Researcher: The target is 3-hydroxyacyl-ACP dehydratase from Flavobacteriaceae.

Target sequence: MNLDNFYKIQSRKLVDESSLSVTLQLNDAHIIYTGHFPNHPVLPGVAMFQIIKELSEEHFNTTFFMQHVSRAKFLNLVDPFQNNVLVFQLVFQQEENTLKVKNSTTFANGVSVMQCSLVFRELC

Starting binder: DEEVYALAKILMAKIGSGGLEEVDAIEILKRAMKDYGEAFKKLKNMLKNASDEELDKRAKEFSKKYGKNKLLVRLYFSILRDLFKAQQ

Modeller: All structures and binding effects here are computed, and would need confirming by experiment.

Researcher: The first design combines I79T and D82Q in binder helix 5. Ile79 touches target Val46 and Met66; Asp82 touches target Phe65 and hydrogen-bonds to Met66's backbone. I claim this binds better. Agree?

Modeller: Disagree; it is predicted to bind worse. Gln82 keeps the hydrogen bond but leaves Phe65, and Thr79 loses Met66. Reduced packing may be responsible, though neither edit is isolated.

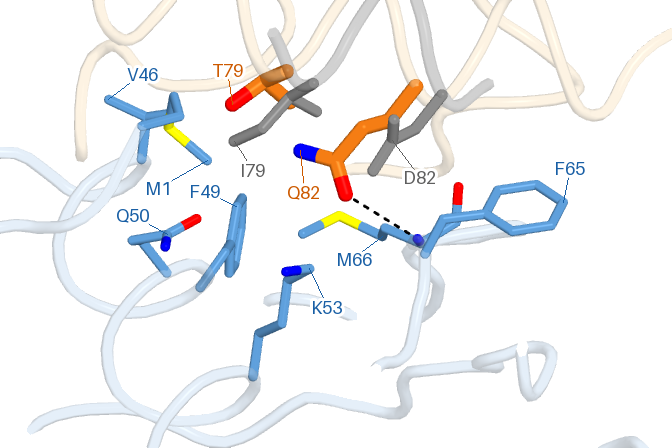
I79T and D82Q near target Val46, Phe65 and Met66, with old side chains gray, new ones orange and target residues blue. Here and below, any dashes link polar atoms that lie close in one sampled model; the text goes by what most predictions agree on, which may be fewer bonds.

Researcher: Binder loop residue Leu20 rests against target Leu75. Does L20F improve affinity over the parent sequence?

Modeller: No, predicted affinity is about equal, so leucine stays. The ring also reaches target Phe74, and binder Gly16 gains a backbone hydrogen bond with target Val46, without evident benefit.

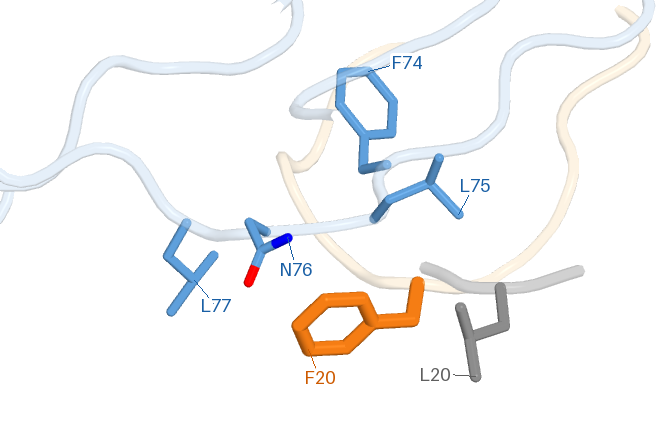
L20F beside target Phe74 and Leu75.

Researcher: Binder Asp24 grazes target His68, Val69 and Ser70, while binder Leu83 grazes target Met66, Gln67 and His68. Would D24Y with L83K help?

Modeller: Probably not; predicted binding looks unchanged, and neither is kept. Tyr24 has no steady contact, while Lys83 hydrogen-bonds to the backbones of Met66 and Gln67. The binder shifts, and its Val23 loses backbone bonds to target Arg71 and Ala72. Gains and losses may cancel.

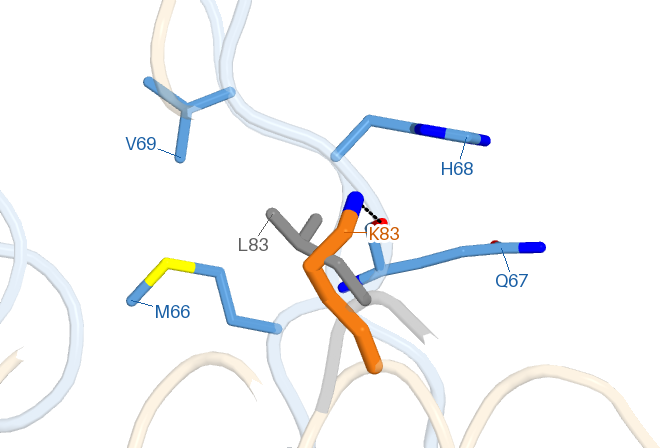
L83K beside target Met66, Gln67 and His68.

Researcher: Ala25, in binder helix 2, touches target Val69 and shares a backbone hydrogen bond with it. True or false: A25S weakens binding.

Modeller: False, predicted binding strengthens. Serine keeps those contacts and adds a hydrogen bond to Val69's backbone. Its small hydroxyl plausibly satisfies an exposed polar group on that strand. A25S joins the parent sequence.

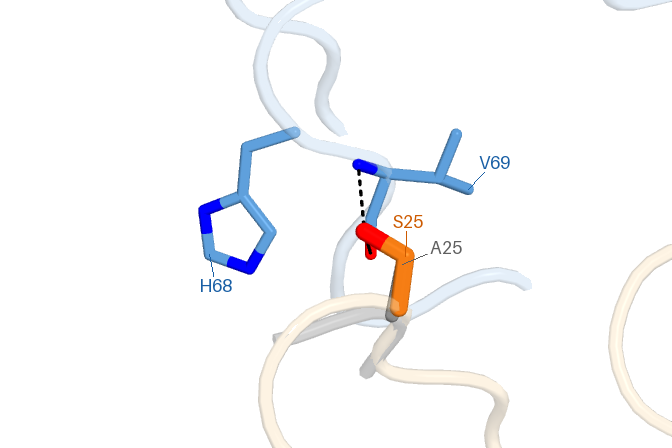
A25S beside target His68 and Val69.

Researcher: Binder loop residue Asp24 now touches and hydrogen-bonds to target His68. I claim D24I beats the parent sequence. Agree?

Modeller: Disagree; predicted binding is far worse. Ile24 trades His68 for target Phe49 and Val69, and binder Val23 loses its backbone bonds. The hydrophobic side chain seems to drag the loop out of alignment.

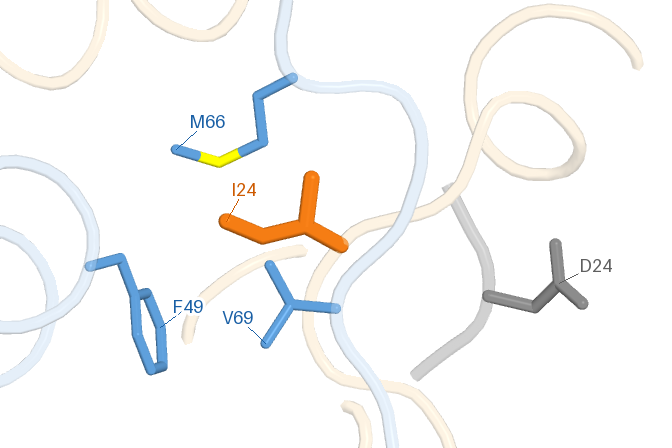
D24I near target Phe49, Met66 and Val69, with the old binder overlaid on the new pose.

Researcher: Tyr76, in binder helix 5, leans on target Val46. Does Y76F improve affinity?

Modeller: No, computed affinity is about equal, so tyrosine stays. Phe76 only brushes Val46, and binder Leu75 loses target Met1. The hydroxyl appears dispensable.

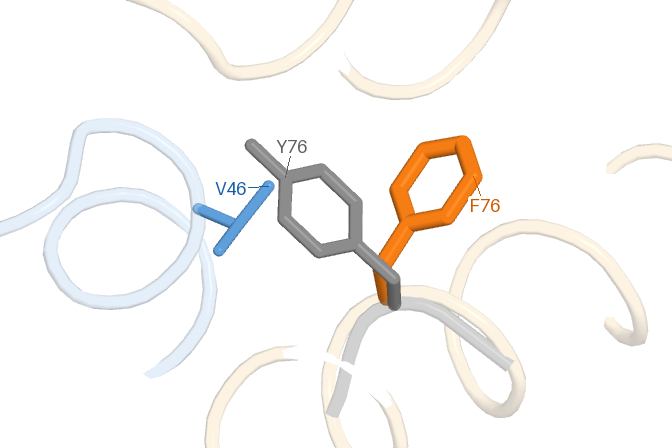
Y76F beside target Val46.

Researcher: Binder Gly16 skims target Gly45 and Val46, and binder Gly19 skims target Phe74. Would G16W with G19M make a better binder?

Modeller: Probably not; the prediction looks worse. Trp16 meets target Val46 and Phe49, and Met19 meets target Phe74 and Leu77. The added contacts don't explain the decline; perhaps one or both positions need glycine's flexibility.

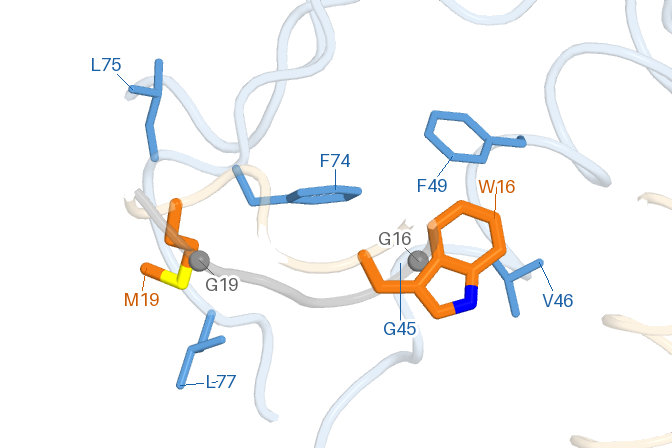
G16W and G19M near target Val46, Phe49, Phe74 and Leu77.

Researcher: D24L replaces the binder aspartate that bonds to target His68. True or false: it weakens binding.

Modeller: True, predicted binding becomes far weaker. Leu24 settles against target Met66 and Val69, and binder Val23 again loses its backbone bonds, suggesting the same distortion as with isoleucine. The tyrosine design tolerates that loss, but it has a different parent sequence and carries L83K, which may compensate.

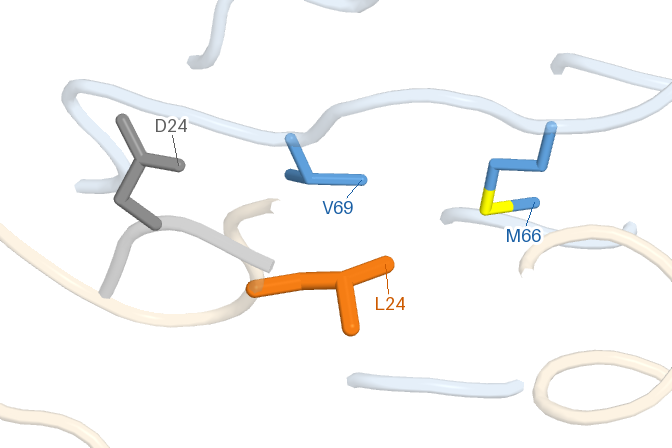
D24L near target Met66 and Val69, with the old binder overlaid on the new pose.

Researcher: Ala86, late in binder helix 5, contacts target Gln67. My claim is that A86M binds better. Agree?

Modeller: Disagree; it is predicted to be about equal, so alanine stays. Methionine also reaches target Phe65 and Arg121, but packing near the helix end may count for little.

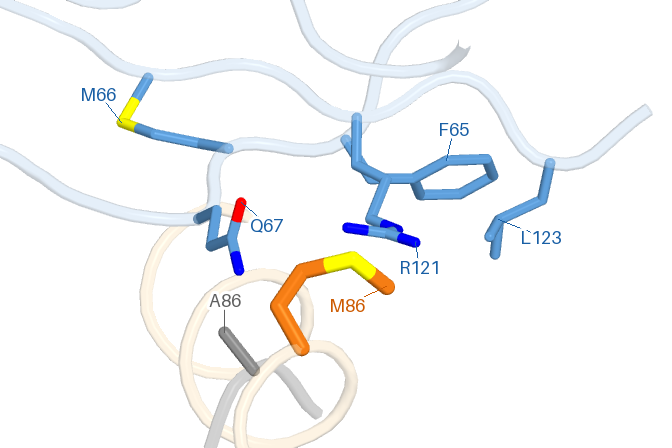
A86M among target Phe65, Gln67 and Arg121.

Researcher: Ile15, in binder helix 1, lightly touches target Phe49. Does I15N give better affinity?

Modeller: No, poorer predicted affinity. Asn15 finds no lasting target contact. A polar residue probably suits this hydrophobic spot badly, and asparagine may also destabilize the helix.

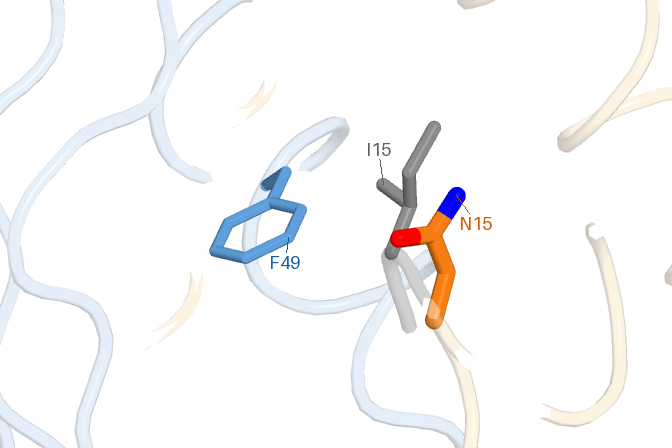
I15N near target Phe49.

Researcher: Arg74, in binder helix 5, lies against target Met1. Would R74E help?

Modeller: Probably not; modelled binding looks unchanged, and arginine stays. Glu74 still touches Met1, and binder Asn69 gains a hydrogen bond to target Ile31's backbone. Charge here seems unimportant.

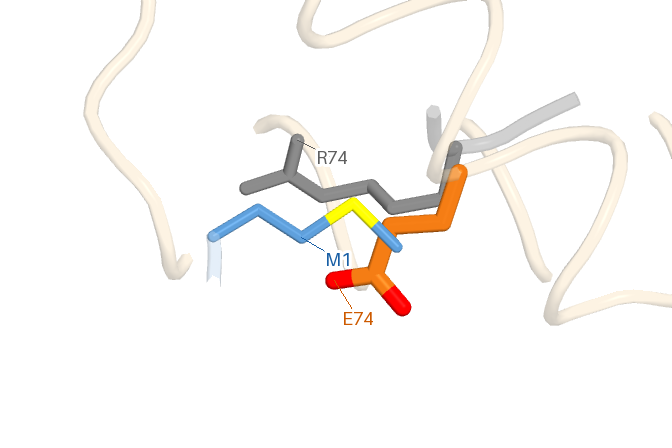
R74E beside target Met1.

Researcher: Binder Val23 pairs its backbone with target Arg71 and Ala72. True or false: V23K weakens binding.

Modeller: False; predicted binding barely shifts, and valine stays. Lysine keeps the pairing, presumably because those bonds don't involve the side chain.

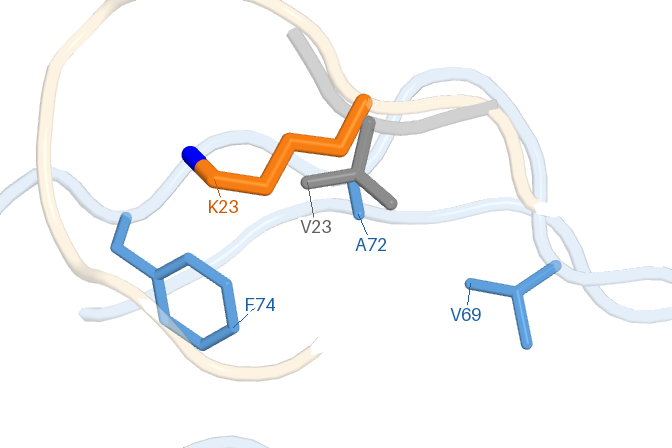
V23K near target Val69, Ala72 and Phe74.

Researcher: Ile26, in binder helix 2, sits against target His68. I claim I26M binds better. Agree?

Modeller: Disagree; the prediction is about equal, so it isn't kept. Methionine also touches His68, apparently an even exchange of hydrophobic side chains.

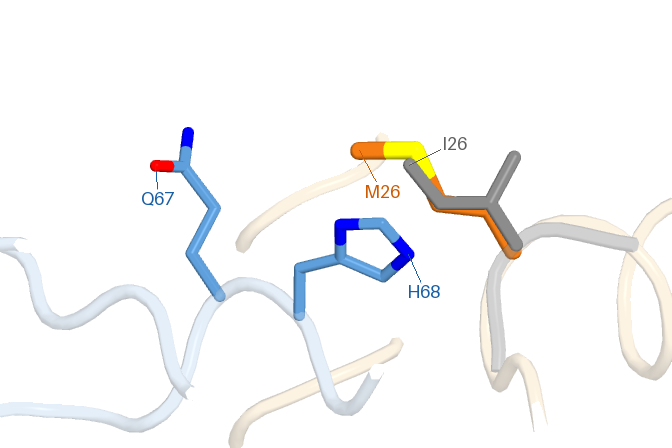
I26M beside target Gln67 and His68.

Researcher: Leu71, in binder helix 5, contacts target Ile32. Does L71A improve affinity?

Modeller: Yes, predicted affinity is better. Ala71 still touches Ile32. Binder Met12 and Ile15 gain packing against target Val46 and Phe49 respectively, and binder Asn69 bonds to target Ile31's backbone, though binder Leu75 loses target Met1. The smaller side chain may let the binder seat more closely. L71A joins the parent sequence.

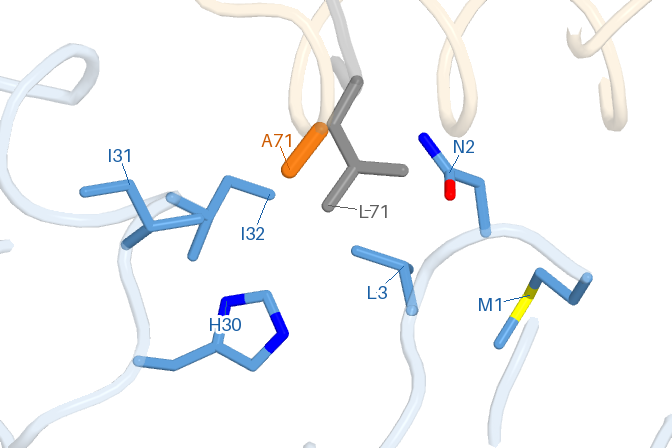
L71A near target His30, Ile31 and Ile32.

Researcher: Binder Ser25 hydrogen-bonds to target Val69; binder loop residue Asn69 bonds to target Ile31 and Thr34 and touches Gly35. Would S25F with N69V help?

Modeller: Probably not; the prediction looks far worse. Phe25 contacts target Phe49, Met66 and Val69, and the binder's new valine keeps only Gly35. Both positions lose their hydrogen bonds, and binder Met12, Ile15 and Val23 lose contacts too. Hydrophobic bulk seems a poor substitute, though the blame can't be divided between the edits.

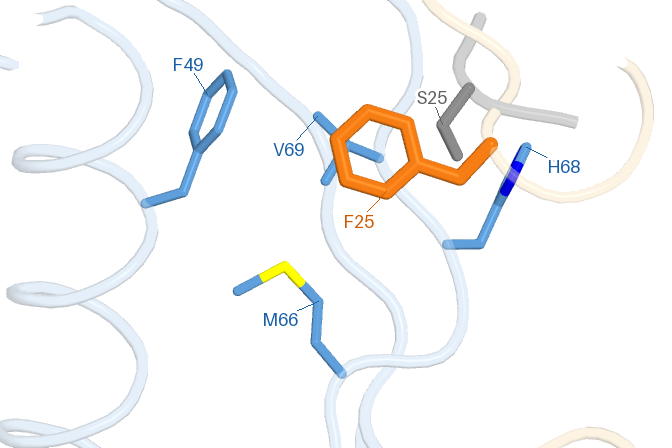
S25F among target Phe49, Met66 and Val69.

Researcher: Binder Ile26 touches target His68, and binder Ala86 touches target Gln67. True or false: I26Q with A86G weakens binding.

Modeller: False, predicted binding strengthens, and both are kept. Gln26 stays against His68, Gly86 only grazes target Phe65 and Gln67, and binder Arg74 and Ser78 gain hydrogen bonds to target Asn2. Helix 5 may settle differently, but neither edit can be credited alone.

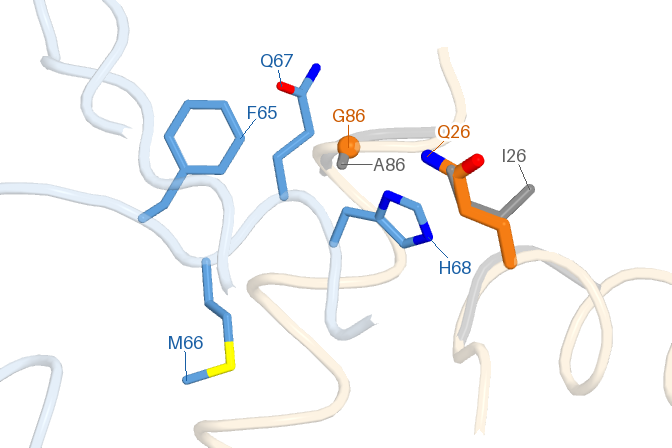
I26Q and A86G near target Phe65, Gln67 and His68.

Researcher: Which design is best overall?

Modeller: The one carrying A25S, I26Q, L71A and A86G. It is predicted to bind far better than the start, with a confidently modelled interface.

Final binder: DEEVYALAKILMAKIGSGGLEEVDSQEILKRAMKDYGEAFKKLKNMLKNASDEELDKRAKEFSKKYGKNKALVRLYFSILRDLFKGQQ

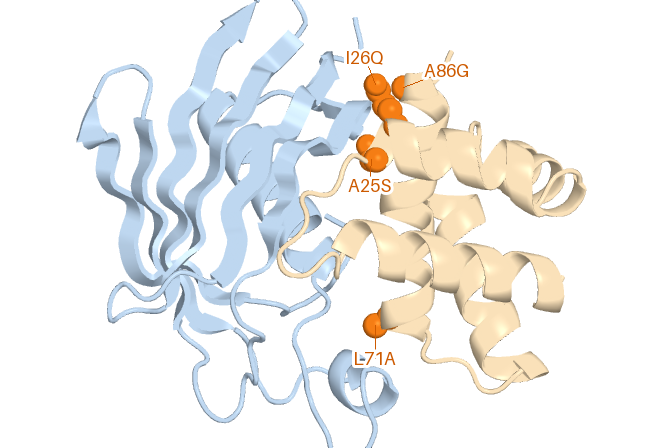
The final complex, with the target pale blue, the binder pale orange and side chains that differ from the start as orange spheres.

Researcher: What does this target want from a binder?

Modeller: The predictions favor hydrogen bonding along the target's strand from His68 to Phe74. The binder supplies it through the backbones of Gly19 and Val23, the carboxylate of Asp24, and the backbone and small hydroxyl of Ser25. Other polar anchors are binder Asn69 at target Ile31 and Thr34, binder Arg74 and Ser78 at target Asn2, and binder Asp82, which bonds to target Met66 and forms a salt bridge with target Lys53.

They also favor hydrophobic side chains at binder positions 12, 15, 75, 76 and 79, covering the patch around target Val46 and Phe49. Binder position 71 does better small, and glutamine at 26 and glycine at 86 are supported only as a pair.

In the binder, they argue against isoleucine or leucine at 24, asparagine at 15, and the pairs I79T with D82Q, G16W with G19M, and S25F with N69V. Extra contact from a larger side chain is no assurance of better predicted binding, especially when it costs hydrogen bonds to the target's strand.